Side-chain edits in a nanobody designed against Alba

The target was Alba, a DNA/RNA-binding protein. Its site was a largely helical surface with exposed hydrophobic side chains and some polar and basic ones. All complex structures were predicted, and the effects on binding were computed from their interfaces rather than measured.

Target sequence: MSTEARDTIFIGKKPLMAYVTSTLIQLANIPSVNIKARGLSIGRAVDVAQIIARKTENAGYSIGEIKIGSESLESQDGRTRNVSTIEIEVKRNQA

Starting nanobody sequence: QVQLVESGGGMVQPGGSLRLSCAASGFTSIKIFSSWVRRAPGKGPEWVSTIFWSMGTISYADSVKGRFTISRDNAKNTLYLQMNSLKPEDTALYYCATFDTGKSKLGLHWGQGTQVTVSS

This is the structural model for those sequences.
């Protein structure tokens, strides 16, 4: 059965455990999830990924691919500003 | 086999209180933490609260802080959620979830859920 493409969690302002719980719910159904954030939320994404990895290490989960990048945003004055981005894969290890 | 059974839901008027229970049995591996998660009509799962089994560290969603209290009784292997000052927005099916480490993968276990309805 195919599922909705919920392999991505965007980190916002909710408590970190909300994102940890959401990610674990998805990982019970799919082998990997990507945690995405930009700007000031990047540190929070790293925290979420590390909480999951540390608490699930005995269950065979680990940090996978990490991508950093940039995204262009247009400010109210019409200027373009670049904001840093991160994408962190959390995955079930291959048996 | 792992079983989680929620109870304590019901109908209550705004401002009222309910206490949910989640009785656990059959765990043979170490529980990492347990959470209360709710699903309102037409919506996806919303995290409510988490408690770590080893350290007792607790966290809450902003929408329930100050009104809800998660707790546990290790001797009875039971998780609780005390819900005070209930609002219509709290109407949902409430699930307990427990995460443990099994061999080679994460064990995620859900109860059947208990309905909470807050209305005039």
């Amino acid at each position: 059965m195919s599922t909705e493409a919920r392999d991505t969690i965007f980190i916002g302002k909710k408590p970190l455990m909300a994102y940890v719980t959401s990610t674990l719910i998805q990982l019970a159904n799919i082998p990997s999830v990507n945690i995405k954030a930009r700007g000031l939320s990047i540190g929070r994404a790293v925290d979420v990924a590390q909480i999951i990895a540390r608490k699930t290490e005995n269950a065979g989960y680990s940090i996978g691919e990490i991508k950093i990048g940039s995204e262009s945003l247009e400010s109210q004055d019409g200027r373009t500003r670049n904001v840093s981005t991160i994408e962190i894969e959390v995955k079930r290890n291959q048996a | 086999q792992v079983q989680l059974v929620e109870s304590g839901g019901g109908m209550v008027q705004p401002g009222g209180s309910l206490r949910l229970s989640c009785a656990a049995s059959g765990f043979t591996s170490i529980k990492i933490f347990s959470s209360w998660v709710r699903r309102a009509p037409g919506k996806g799962p919303e995290w409510v609260s988490t408690i770590f089994w080893s350290m007792g560290t607790i966290s809450y969603a902003d929408s329930v802080k100050g009104r809800f209290t998660i707790s546990r009784d290790n001797a009875k292997n039971t998780l609780y959620l005390q819900m005070n000052s209930l609002k219509p927005e709290d109407t949902a099916l409430y699930y307990c979830a427990t995460f443990d480490t099994g061999k080679s993968k994460l064990g995620l276990h859900w109860g059947q859920g208990t309905q909470v309805t807050v209305s005039s």

Residues were numbered sequentially along each chain, not by an antibody scheme. In the starting model, binder Phe33, Trp47, Thr50, Phe52 and Ser59 gathered around target Met17. Binder Phe99, Leu106, Leu108 and Trp110 together covered target Leu24, Ile25, Ala28 and Tyr61, while binder Ile32 lay against target Lys55. Each step edited the running best, initially this nanobody, and was compared with it.

Step 1, p.Ser59Ile, was predicted to be damaging. The serine, in CDR2, had rested against target Met17, and the variant could not be placed reliably on the target. A branched side chain may have been too bulky there, despite the hydrophobic neighbour. The edit was dropped.

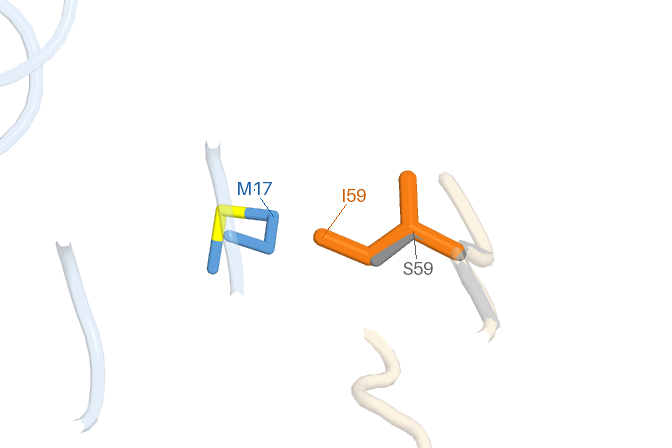
Close-up of p.Ser59Ile near target Met17, with the variant laid onto the earlier pose, the old side chain gray, the new one orange and target residues blue. Only one of the repeated predictions is pictured each time, with dashes for its possible hydrogen bonds; the text follows the consensus of the predictions, so the two can differ.

In step 2, p.Met55Asp + p.Leu108Ala increased predicted affinity. Binder Met55 in CDR2 had made no consistent contact, whereas the negatively charged aspartate formed a salt bridge with target Lys55. In CDR3, the alanine gave up the leucine's packing against target Ile25 and only grazed Ala28. The charge pair was the likelier source of the gain, although the edits were not separated. Both entered the running best.

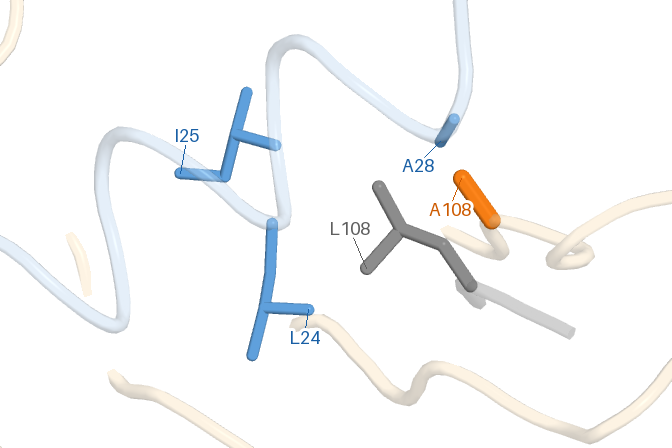
The p.Leu108Ala edit beside target Leu24, Ile25 and Ala28.

Step 3, p.Lys105Arg, was predicted to be tolerated. The CDR3 arginine added a hydrogen bond to the backbone of target Ala28 but, like the lysine, lay against target Arg92. Any repulsion between these positive charges presumably persisted. The running best was unchanged.

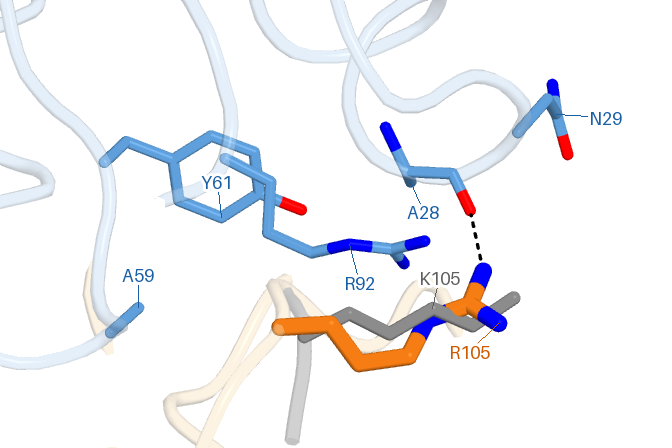
The p.Lys105Arg edit with target Ala28, Asn29, Ala59, Tyr61 and Arg92.

In step 4, p.Thr50Tyr + p.Thr101Gln was expected to hurt. The CDR2 tyrosine kept the threonine's hydrogen bond to target Thr21 and also pressed against that residue, while binder Trp47 lost its contact there. The CDR3 glutamine met target Ala59 as before. The larger ring may have displaced Trp47, but neither edit was tested alone, and neither was kept.

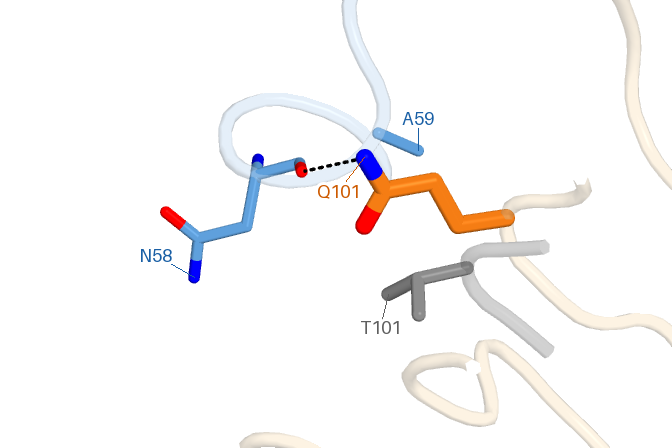
The p.Thr101Gln edit near target Asn58 and Ala59.

Step 5, p.Leu106Ile, left predicted affinity about the same and was not retained. The CDR3 isoleucine lost the leucine's contact with target Leu24 but preserved packing against Ala28 and Tyr61, along with a backbone hydrogen bond to Tyr61. Either aliphatic shape apparently suited this patch.

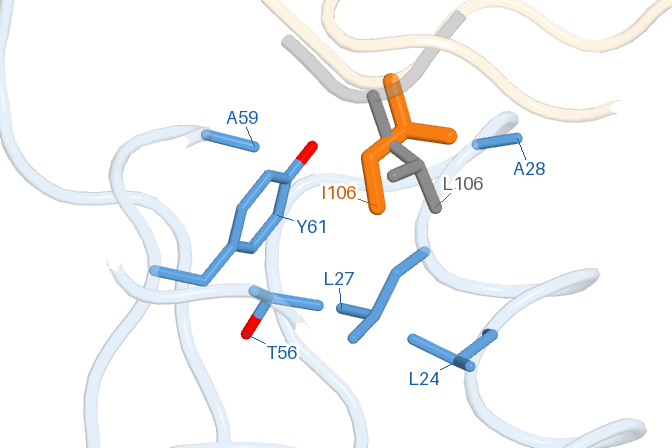
The p.Leu106Ile edit among target Leu24, Ala28, Thr56 and Tyr61.

In step 6, p.Thr101Ile + p.Lys105Arg was predicted to be neutral. The isoleucine sat against target Ala59 as the threonine had, suggesting that the hydroxyl was dispensable, and the arginine kept a positive charge beside target Arg92. The pair was not carried forward.

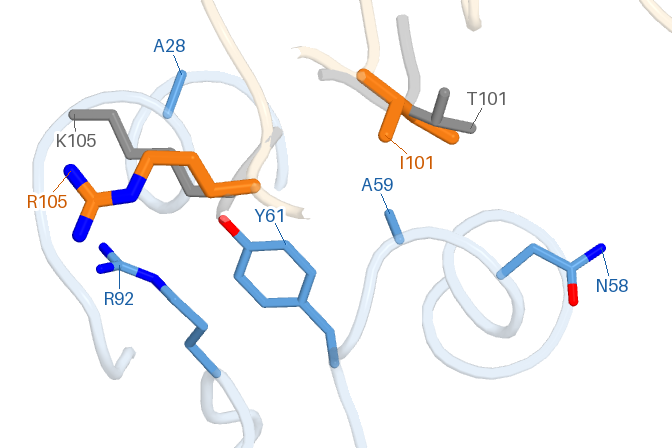
The p.Thr101Ile + p.Lys105Arg edits near target Asn58, Ala59 and Arg92.

Step 7, p.Ser59Met, was predicted to be severely damaging and was discarded. Where the serine had met target Met17, the methionine variant gave no dependable binding arrangement. With both a flexible and a branched replacement faring poorly, this position seemed to need serine's small size or its polarity.

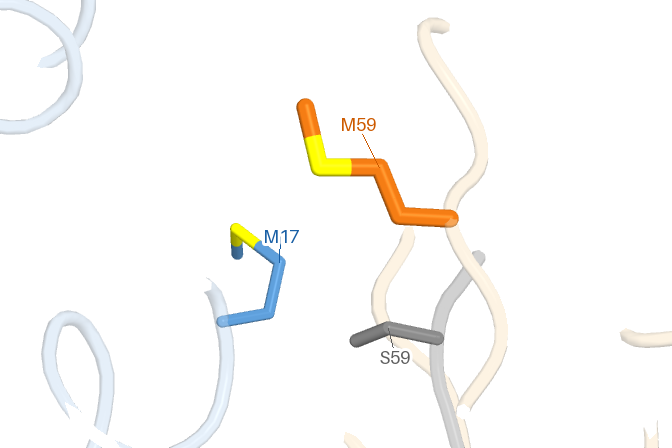
The p.Ser59Met edit beside target Met17.

With p.Ser35Arg + p.Thr50Pro + p.Ser104Leu in step 8, predicted affinity decreased sharply. Binder Ser35 in CDR1 had brushed target Thr21, binder Thr50 had hydrogen-bonded to it, and binder Ser104 in CDR3 had skimmed target Arg92. The variant's placement was uncertain. Proline lacks the hydroxyl and can disrupt a strand, while arginine needs much more room than serine, but the cause could not be assigned. None of the edits was kept.

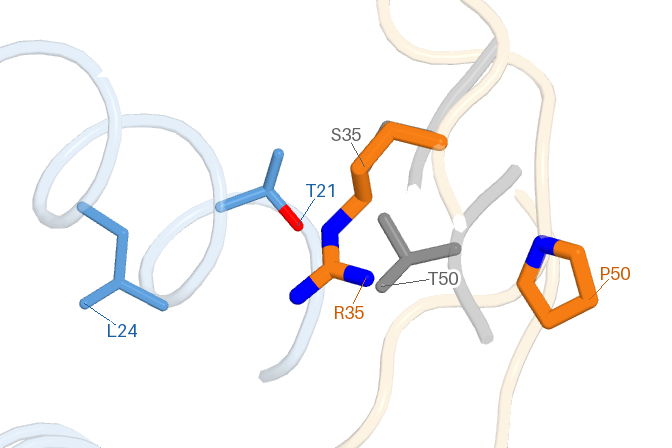
The p.Ser35Arg + p.Thr50Pro edits laid onto the earlier pose, with target Thr21 and Leu24.

Step 9, p.Phe99Glu + p.Ser104Asp + p.Leu106Tyr, was expected to hurt greatly and was set aside. In CDR3, Phe99 had covered target Ile25 and Ala28, and Leu106 had met target Leu24, Ala28 and Tyr61. No reliable complex emerged. Burying a glutamate against this nonpolar surface would probably be costly, although the other edits may have contributed.

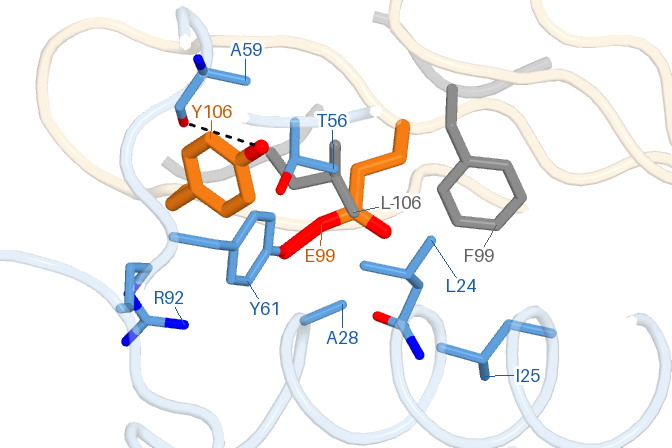
The p.Phe99Glu + p.Leu106Tyr edits with target Leu24, Ile25, Ala28 and Tyr61.

In step 10, p.Phe52Leu + p.Asp55Thr + p.Phe99Arg was predicted to be highly damaging. The edits removed a CDR2 ring that had contacted target Met17, Leu24 and Lys55, eliminated the acid paired with Lys55, and introduced a charge where the binder had faced target Ile25. Any of these might explain why the variant could not be positioned with confidence. The running best stood.

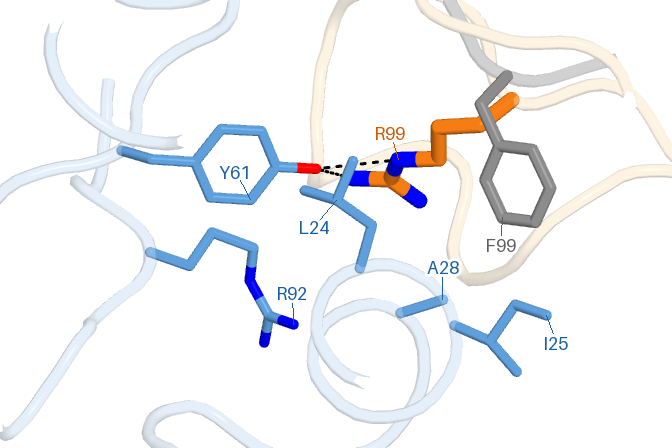
The p.Phe99Arg edit with target Leu24, Ile25, Ala28, Tyr61 and Arg92.

Step 11, p.Ile32Leu + p.Ser54Asp + p.Lys105Arg, was predicted to be advantageous. Binder Ser54 in CDR2 had scarcely reached target Lys55, whereas the aspartate formed a salt bridge with it. Binder Leu32 in CDR1 still lay against that lysine, and Arg105 stayed beside target Arg92, although binder Leu106 lost contact with target Leu24. Since p.Lys105Arg alone had been neutral, the added acid was the most plausible contributor, but it was not isolated. All three edits were carried forward.

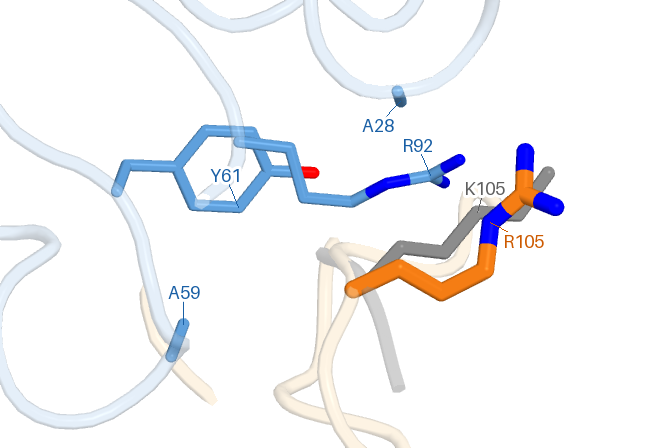
The p.Lys105Arg edit near target Ala28, Ala59, Tyr61 and Arg92.

In step 12, p.Leu32Tyr + p.Ser59Leu + p.Leu106Phe greatly decreased predicted affinity and was rejected. It enlarged the side chains facing target Lys55, Met17 and Tyr61, respectively, and left no trustworthy model of the new contacts. The result matched the earlier sensitivity of binder Ser59, without ruling out harm from the aromatic edits.

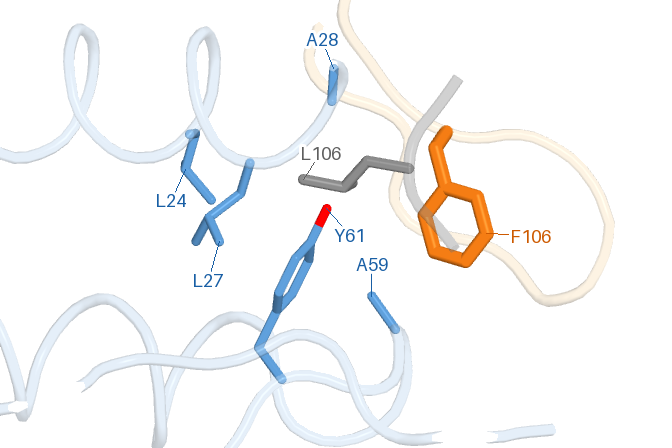
The p.Leu106Phe edit among target Leu24, Leu27, Ala28, Ala59 and Tyr61.

Step 13, p.Phe99Ile + p.Leu106Tyr + p.Ala108Val, was expected to hurt. The isoleucine met target Leu24 and Ile25, and the valine made fuller contact with target Ala28. The tyrosine hydrogen-bonded to the backbone of target Leu24 and extended to Leu27 and Arg92. Meanwhile, binder Phe52 lost target Leu24, and binder Arg105 left target Arg92. The new contacts may have come at the expense of the surrounding fit, and the edits were dropped.

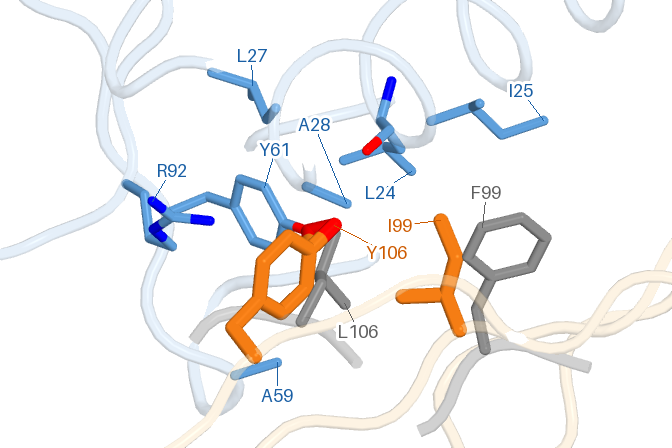
The p.Phe99Ile + p.Leu106Tyr edits with target Leu24, Ile25, Leu27, Tyr61 and Arg92.

With p.Phe99Val in step 14, predicted affinity increased greatly. The phenylalanine had lain against target Ile25 and Ala28, whereas the valine only grazed Ile25. Contacts appeared elsewhere: binder Phe33 met target Thr21, binder Trp47 met target Pro15, and binder Arg105 hydrogen-bonded to the backbone of target Ala28. A smaller, still nonpolar side chain may have let the wider interface settle more closely. This variant became the running best.

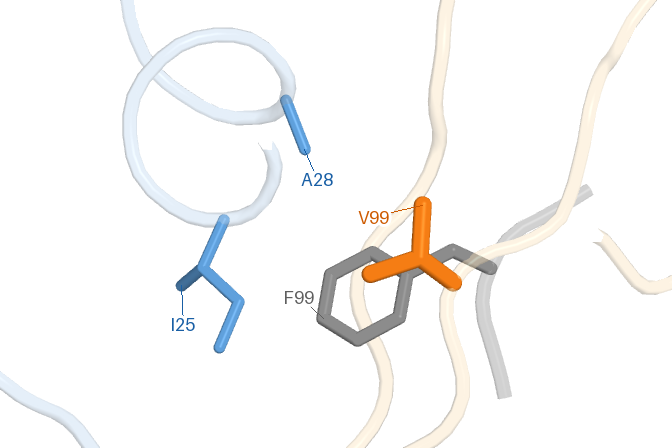
The p.Phe99Val edit beside target Ile25 and Ala28.

Step 15, p.Asp54Trp + p.Ser104Trp + p.Leu106Trp, was predicted to be strongly damaging. Binder Trp54 exchanged the salt bridge with target Lys55 for packing and a hydrogen bond to its backbone, and binder Trp104 found no lasting partner. Binder Trp106 spread across target Ala59, Gly60 and Arg92 but lost the backbone hydrogen bond to Tyr61. Binder Leu32 and Phe33 also parted from target Lys55 and Thr21, respectively. Added bulk apparently could not replace the lost interactions, and the variant was discarded.

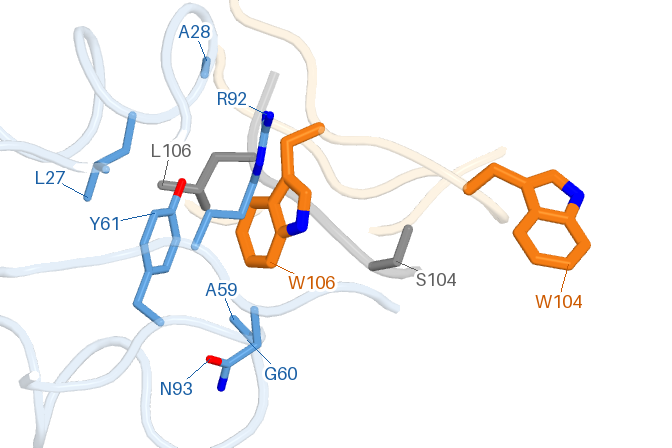
The p.Ser104Trp + p.Leu106Trp edits near target Ala28, Ala59, Gly60, Tyr61 and Arg92.

In step 16, p.Ser35Arg was expected to hurt severely and was not kept. The serine's faint contact with target Thr21 gave way to a faint one with Ile25. Binder Phe52 gained target Thr21, but binder framework residues Val37, Pro45 and Trp47 lost target Met1, Thr3 and Met17, respectively. A long, charged side chain here probably disturbed the seating of the framework.

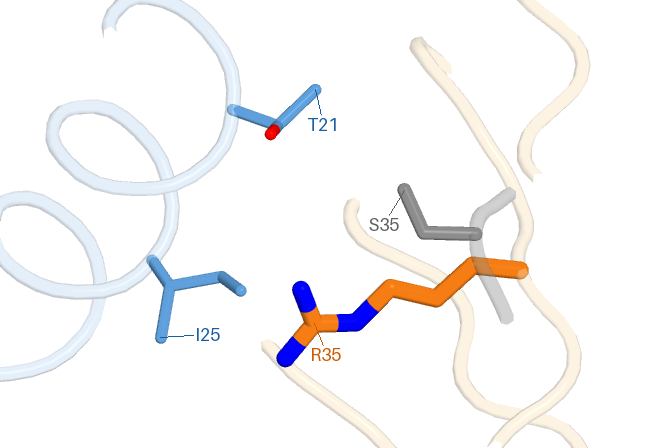
The p.Ser35Arg edit beside target Thr21 and Ile25.

Step 17, p.Lys103Pro + p.Ser104Asn, was predicted to be tolerated. The CDR3 lysine had lacked a stable partner, and the proline only brushed target Asn58 and Ala59. The asparagine remained peripheral, like the serine. Binder Arg105 traded its hydrogen bond with target Ala28 for a backbone one with Ala59, possibly an even exchange. The running best was retained.

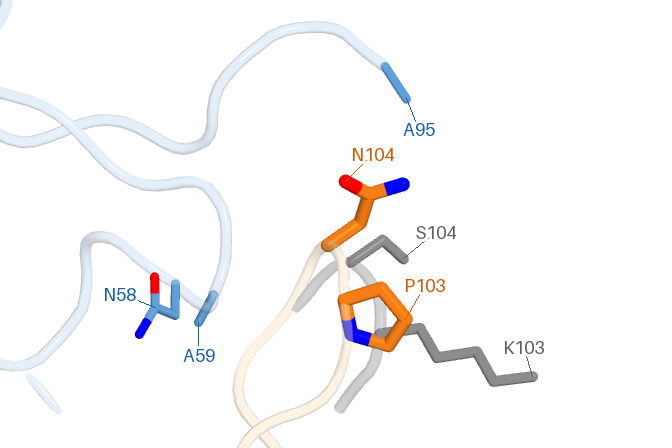
The p.Lys103Pro + p.Ser104Asn edits with target Asn58, Ala59 and Ala95.

In step 18, p.Lys103Pro alone left predicted affinity essentially unchanged and was not adopted. The proline again made only glancing contact with target Asn58 and Ala59, suggesting that this loop position contributed little.

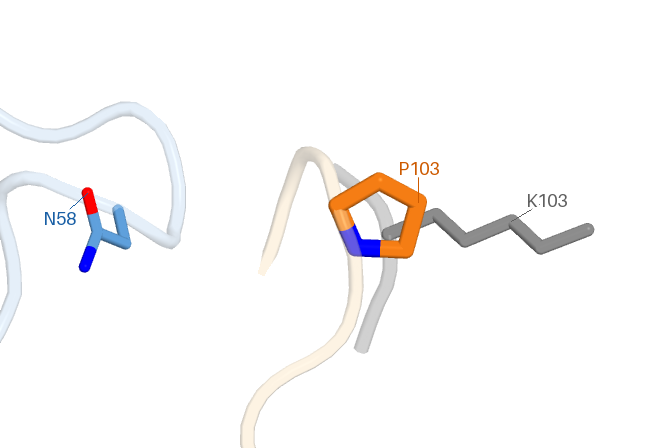
The p.Lys103Pro edit near target Asn58.

Step 19, p.Thr57Val + p.Ser104Asn, was expected neither to help nor to hurt. Binder position 57 in CDR2 had no consistent contact in either form, and position 104 still only skimmed target Ala59 and Arg92. A backbone hydrogen bond between binder Arg105 and target Ala59 brought no evident benefit, and the edits were left out.

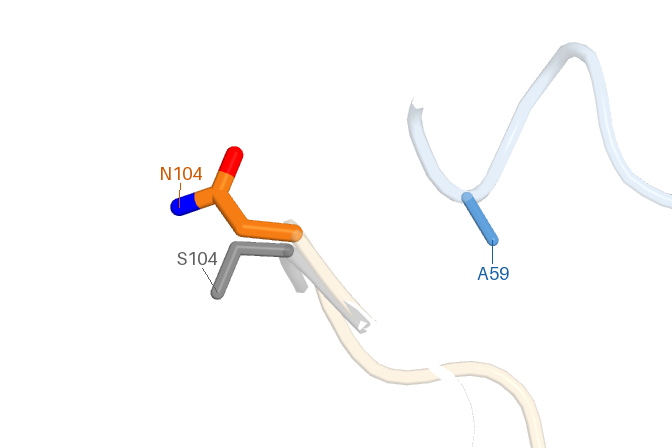
The p.Ser104Asn edit near target Ala59.

The overall best was the design from step 14, carrying p.Ile32Leu + p.Ser54Asp + p.Met55Asp + p.Phe99Val + p.Lys105Arg + p.Leu108Ala. Its interface was modelled with confidence, and its predicted binding was far better than that of the starting nanobody.

Final nanobody sequence: QVQLVESGGGMVQPGGSLRLSCAASGFTSIKLFSSWVRRAPGKGPEWVSTIFWDDGTISYADSVKGRFTISRDNAKNTLYLQMNSLKPEDTALYYCATVDTGKSRLGAHWGQGTQVTVSS

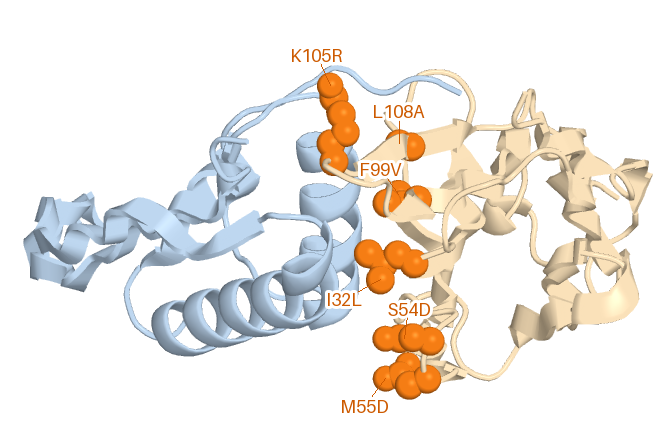
The whole final complex, with the target pale blue, the binder pale orange and side chains that differ from the start as orange spheres.

Taken together, the predictions favored a binder that covered the target's hydrophobic helical surface and offered negative charge to target Lys55. The aromatic binder residues Phe33, Trp47 and Phe52 covered the target between Pro15 and Ile25, binder Thr50 hydrogen-bonded to target Thr21, and framework residues including Trp110 held target Met1. Aspartates at binder positions 54 and 55 paired with target Lys55, although each arrived alongside other edits. At binder position 106, leucine or isoleucine suited target Ala28 and Tyr61.

The predictions also favored compact side chains at several binder positions: serine at 35 and 59, and valine at 99, the only single edit that raised predicted affinity. They disfavored larger hydrophobic residues at 59 and arginine at 35. Charges at 99, aromatic residues at 106, and replacement of Thr50 or either aspartate appeared only in poorer combinations, making them less certain things to avoid. The modest edits tried at 57, 103, 104 and 105, and isoleucine at 101, made little difference. On this surface, predicted binding appeared to benefit more from complementary charge and an uncrowded fit than from larger side chains.